# A nanobody against a strand and helix of an IS110 transposase

A binder at this site had to handle two kinds of chemistry side by side: a strand whose backbone offered hydrogen bonds, and a helix that mixed hydrophobic leucines with charged side chains. The target was an IS110 family transposase from Streptococcus pneumoniae, possibly a single domain of it, and the binder was a 113-residue nanobody. All structures and binding effects described here were computed, not measured.

Target sequence: MDNQVDLKYYIWRYSHALCGIDVAKNKHDVTALNVSGKTVLKPLTFSNNKAGFELLDLSLRQLNQDYLIALEDTGHYAFNLLNFLHEQGYKVYTY

Starting nanobody: DVQLVESGGGLVQPGGSLRLSCAASESFFRGNDMAWYRQGPGEQRELVAVINDDGIAAYADSVKGRFTISRDNAKNMVYLLMSNLRPEDTAVYYCNRDGDGPWGQGTQVTVSS

Numbering is sequential along each chain, with no antibody scheme applied. Each variant added one mutation to the best design so far and was compared with it.

## The CDRs at the strand and helix

In simulations of the complex, the CDR2 variant N52→I bound far less favorably than the starting design. The asparagine had hydrogen-bonded to the backbone of target T45 while resting against target L55. Isoleucine's side chain cannot make that bond, and the variant could not be placed reliably on the target.

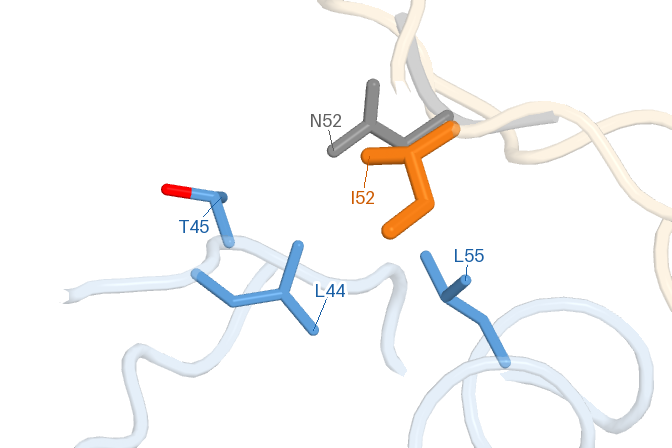
N52→I laid onto the earlier pose, with the old side chain in gray, the new one in orange and target L44, T45 and L55 in blue. Dashes in these pictures mark polar contacts in a single prediction; the text goes by what most predictions agree on, which may be fewer bonds.

The predicted effect of D33→F, in CDR1, was a large drop in target engagement. The aspartate had hydrogen-bonded with target S47 and lain against target F46, S47, A51 and G52. No dependable pose emerged with phenylalanine, whose nonpolar ring was probably too bulky for this junction of strand and helix.

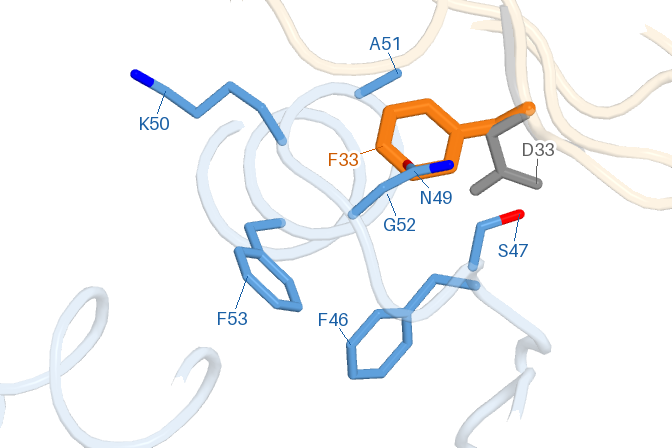
D33→F laid onto the earlier pose, near target F46, S47, A51 and G52.

Taken on its own, G99→S in CDR3 appeared neutral for predicted binding. Glycine and serine both only grazed target K50. Binder D98 gained a hydrogen bond to the backbone of K50, but this brought no clear benefit, and the mutation was not kept.

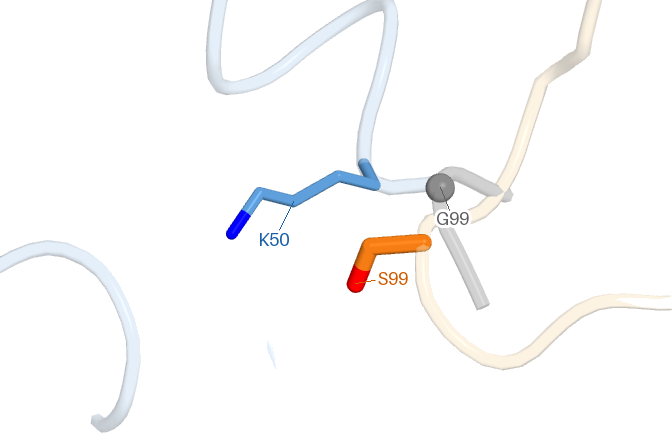
G99→S beside target K50.

Modelled binding with N52→H worsened sharply, and the pose became uncertain. Histidine can form hydrogen bonds, but its ring may not have fitted where the smaller amide had reached the backbone of target T45.

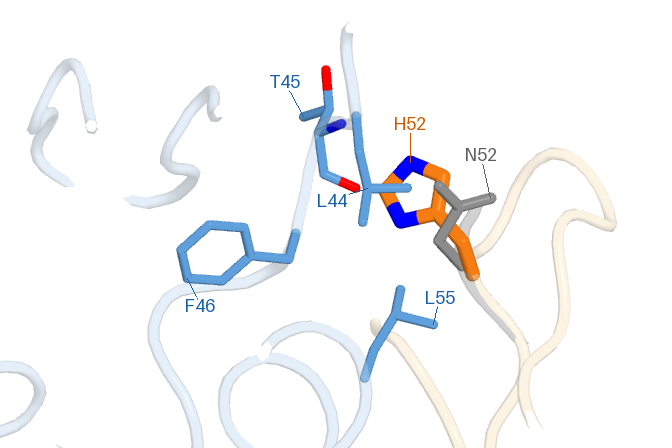
N52→H near target L44, T45, F46 and L55.

The N52→F variant was also predicted to bind far less favorably than the starting design, with no trustworthy placement. A phenyl ring might have suited target L55, but it added bulk and offered nothing to replace the hydrogen bond to target T45.

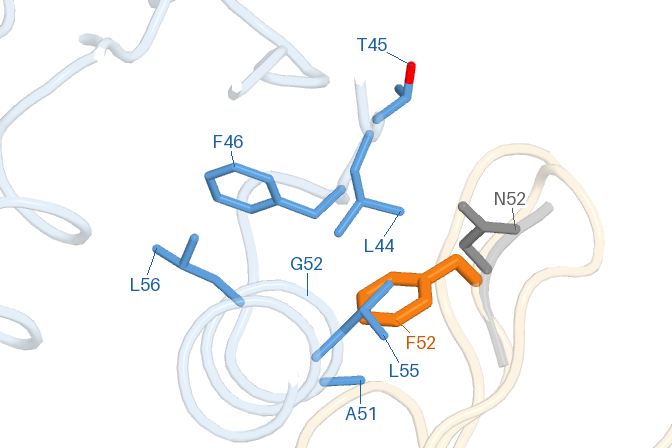
N52→F laid onto the earlier pose, near target L44, T45, F46 and L55.

## The leucine patch and the strand edge

For I56→Y in CDR2, computed target engagement was reduced. Isoleucine had packed against target L44, whereas tyrosine reached both L44 and L55. The wider contact did not explain the loss, although a branched aliphatic side chain may simply have nested better against leucine.

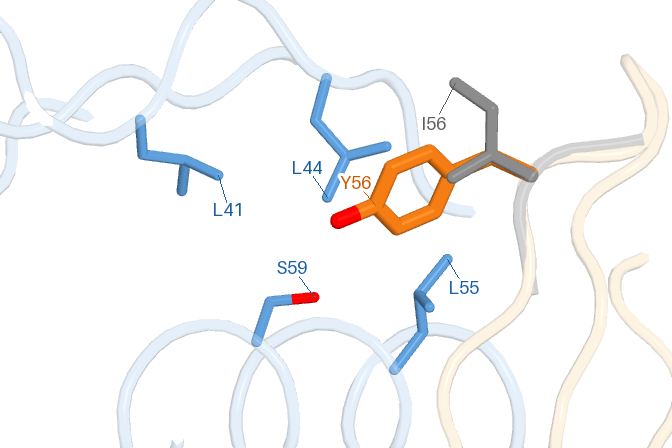
I56→Y near target L41, L44, L55 and S59.

By itself, D33→E appeared to disfavor binding strongly in the model, which found no reliable pose. Glutamate kept the charge but moved it one carbon farther out, probably too far to preserve the close fit against target S47.

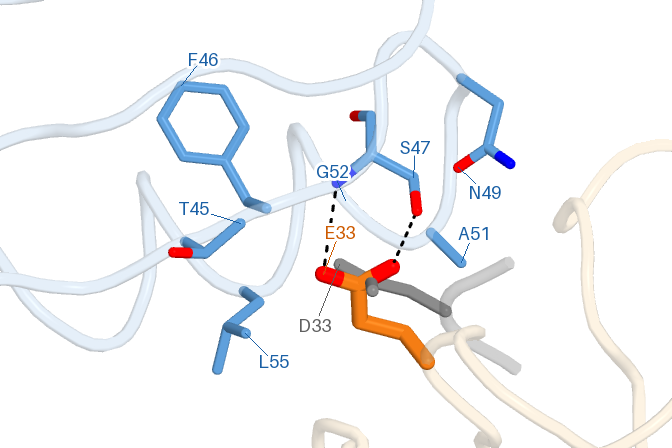
D33→E near target F46, S47, A51 and G52.

Predicted binding with V50→I, in CDR2, fell steeply. Valine had sat against A51 and L55 on the target helix. Isoleucine is just one carbon larger, yet its placement was uncertain, which suggested that there was little room to spare.

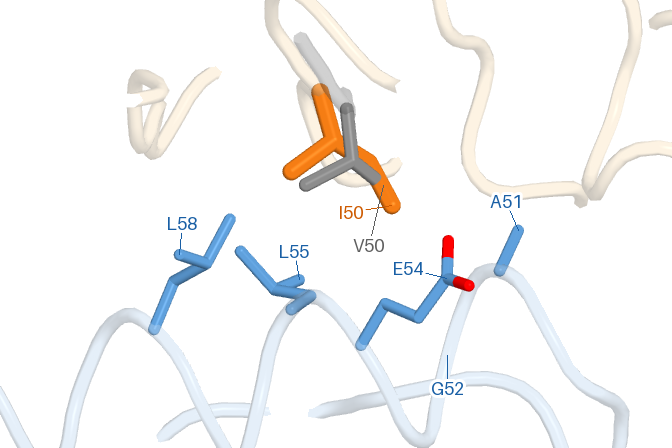
V50→I facing target A51, G52, E54, L55 and L58.

In simulations, the D33→G variant bound much less favorably than the starting design and had no convincing pose. Glycine could still make backbone hydrogen bonds in principle. However, it removed the side chain that had met target S47 and A51, and it may have loosened CDR1.

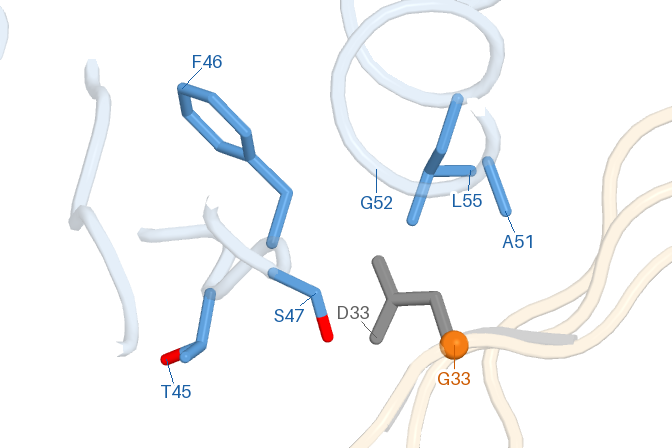
D33→G laid onto the earlier pose, near target F46, S47, A51 and G52.

The computed effect of N52→D was a large loss of engagement, again with an unresolved pose. Aspartate matches asparagine in size but is charged and lacks its hydrogen-bond donor. This suggested that the backbone of target T45 needed a donor, or that a charge was poorly tolerated beside target L55.

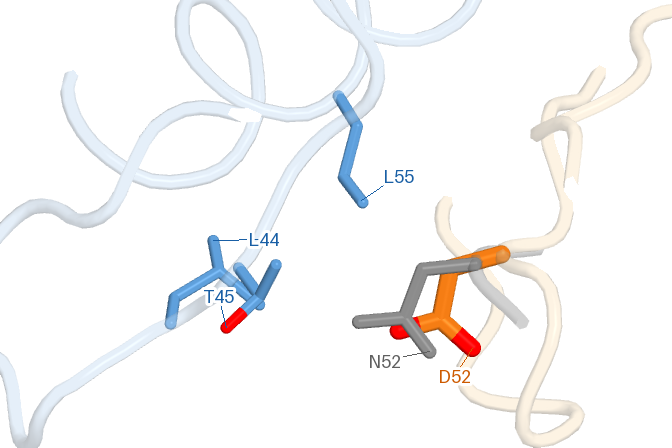
N52→D near target L44, T45 and L55.

## The helix face and the neighboring strand

Taken alone, R97→K in CDR3 appeared to favor predicted binding. Both residues made the same backbone-to-backbone hydrogen bond with target A51, so the contacts changed elsewhere. Binder N32 lost its hydrogen bond to target N49, while framework Y37 gained a hydrogen bond and packing with target E54. The slimmer lysine may have let the framework settle against the helix. This variant became the best design so far, and K97 was carried forward.

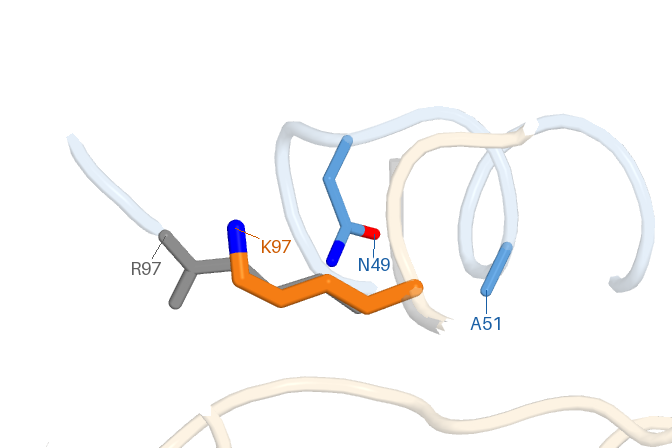
R97→K near target N49 and A51.

Modelled binding with D53→K, in CDR2, worsened greatly. The aspartate had formed a salt bridge with target K27, whereas lysine only brushed target T45. Binder Y37 also lost its packing against target E54. Reversing the charge probably turned an attraction to K27 into a repulsion.

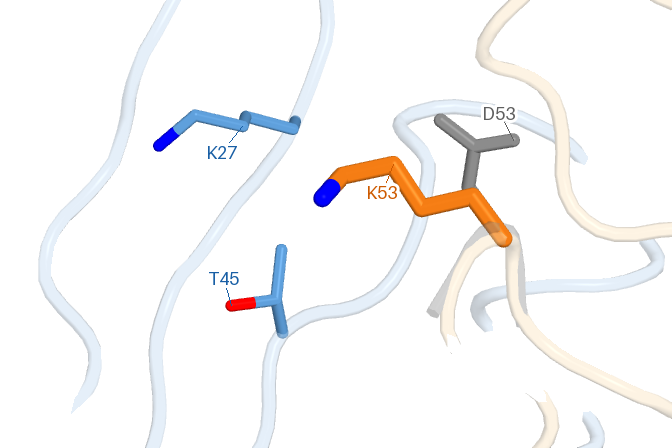
D53→K near target K27 and T45.

With K97 now present, the V50→I variant was predicted to bind far less favorably than the best design so far. It again lacked a credible pose, so the space that valine filled against target A51 and L55 seemed no more forgiving than before.

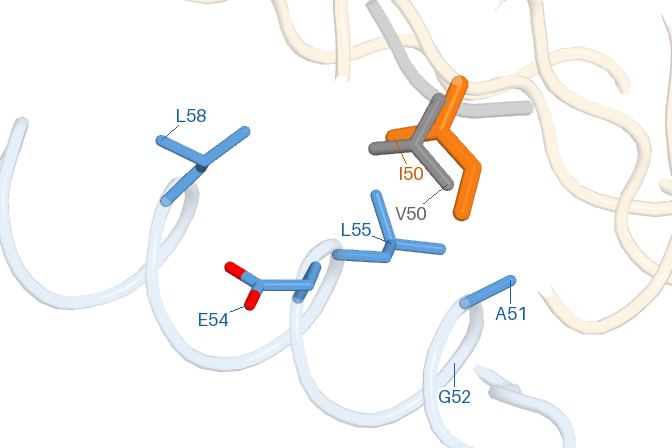
V50→I in the K97 design, facing target A51, E54, L55 and L58.

For N52→Q, predicted engagement was greatly reduced and the placement was unreliable. Glutamine kept the amide but on a longer arm. Together with the earlier substitutions, this implied that bridging target T45 and L55 depended on both the chemistry and the length of asparagine.

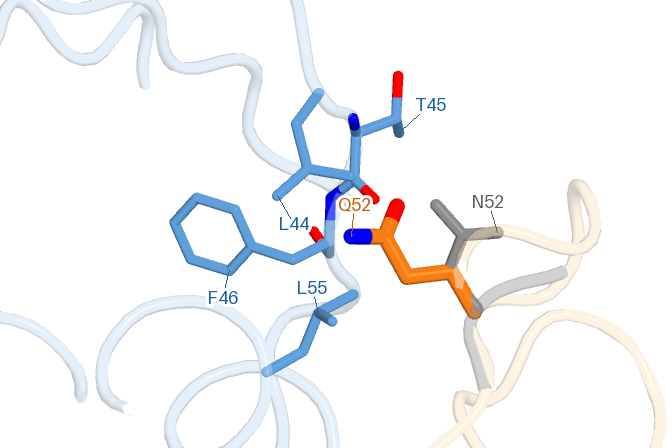
N52→Q laid onto the earlier pose, near target L44, T45, F46 and L55.

On its own, D33→T appeared to favor binding in the model. Threonine kept the hydrogen bonds with target S47 and the packing against target A51 and G52. It gave up packing on target F46 and S47 but reached L55. Its short side chain pairs a hydroxyl with a methyl group, which plausibly served the serine and the helix at once without burying a charge. T33 was carried forward with K97 in the new best design so far.

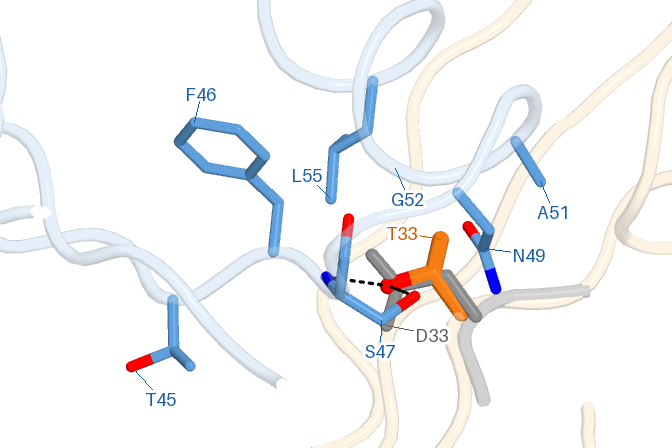
D33→T near target F46, S47, A51, G52 and L55.

## The rim of the interface

Predicted binding with Y59→F, in CDR2, held about level. Either ring made only glancing contact with target L58, so the hydroxyl seemed to matter little. Tyrosine was retained.

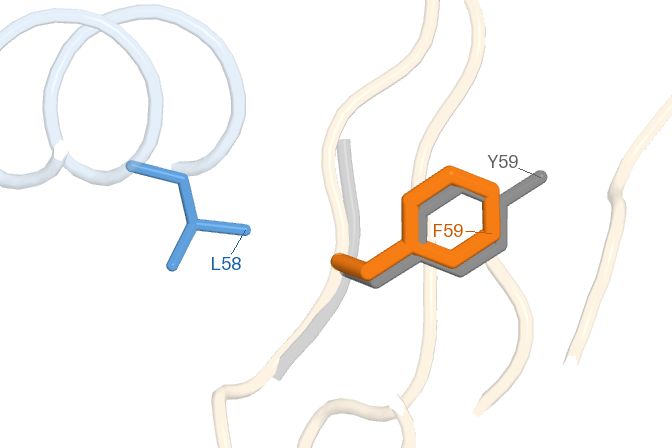
Y59→F beside target L58.

In simulations, the CDR2 variant D54→F bound far less favorably than the best design so far and could not be docked with confidence. The aspartate had only skimmed target T45, too slight a contact to explain the loss. It may instead have helped to shape the turn that carried binder N52 and D53.

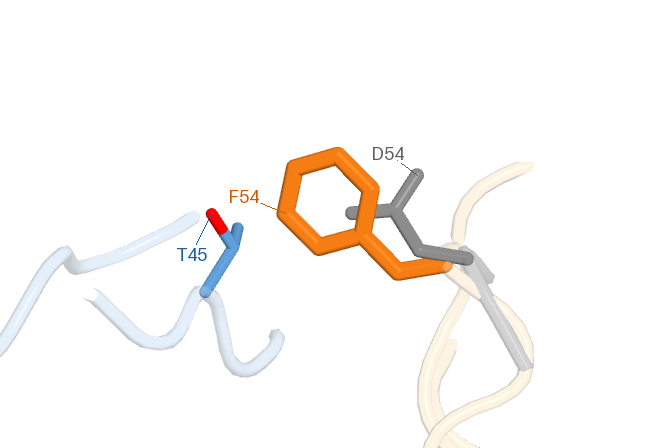
D54→F laid onto the earlier pose, near target T45.

The modelled effect of N96→F, in CDR3, was a large reduction in engagement. Both side chains made only marginal contact with target A51, but binder Y37 lost its packing against target E54. The ring may have disturbed that neighboring fit while adding little of its own.

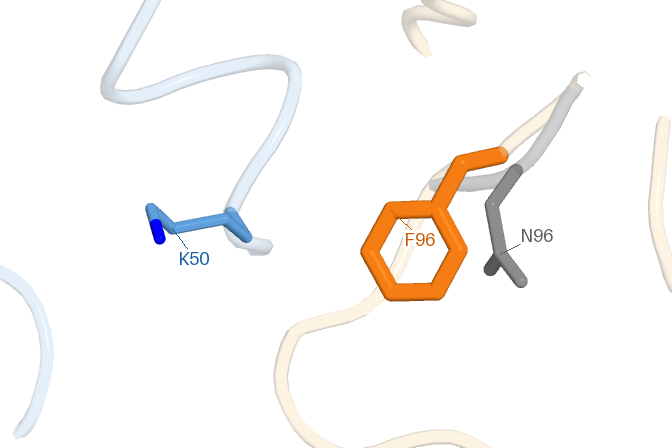
N96→F near target K50.

## What the target wants

The best design overall carried R97→K and D33→T. It was predicted to bind far better than the starting nanobody, with moderate confidence in the modelled interface.

Final nanobody: DVQLVESGGGLVQPGGSLRLSCAASESFFRGNTMAWYRQGPGEQRELVAVINDDGIAAYADSVKGRFTISRDNAKNMVYLLMSNLRPEDTAVYYCNKDGDGPWGQGTQVTVSS

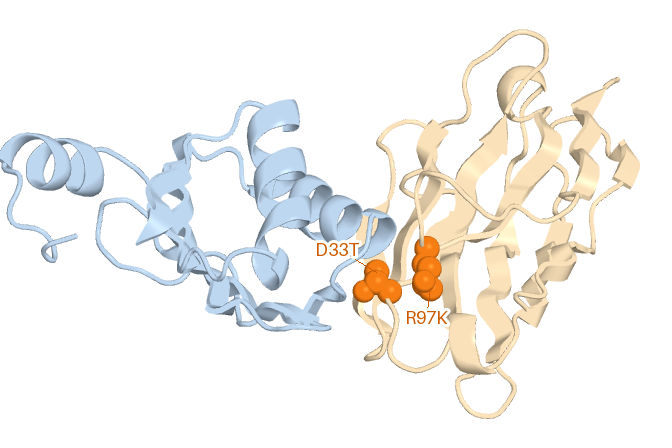
The final complex, with the target in pale blue, the binder in pale orange and the mutated side chains T33 and K97 as orange spheres.

Along the target strand, the predictions favored short polar side chains. Binder position 33 did best with threonine, which hydrogen-bonded to target S47 and packed against the helix. Position 52 needed asparagine to reach the backbone of target T45. Aspartate was preferred to lysine at position 53, near target K27, although their salt bridge was not among the final model's contacts.

On the hydrophobic patch, the predictions favored modest aliphatic residues: binder V50 against target A51 and L55, and binder I56 against target L44. Binder L47 and A58 covered target L58 but were never varied. Lysine was preferred to arginine at position 97, where its backbone bonded with target K50 and A51 in the final model, and its arrival brought binder Y37 onto target E54.

The predictions argued against added bulk at binder positions 33, 50, 54, 56 and 96, glycine at 33, a positive charge at 53, and every replacement tried at 52. Small changes at 59 and 99 made little difference. Overall, they favored a close fit that preserved the hydrogen bonds to the strand over larger side chains.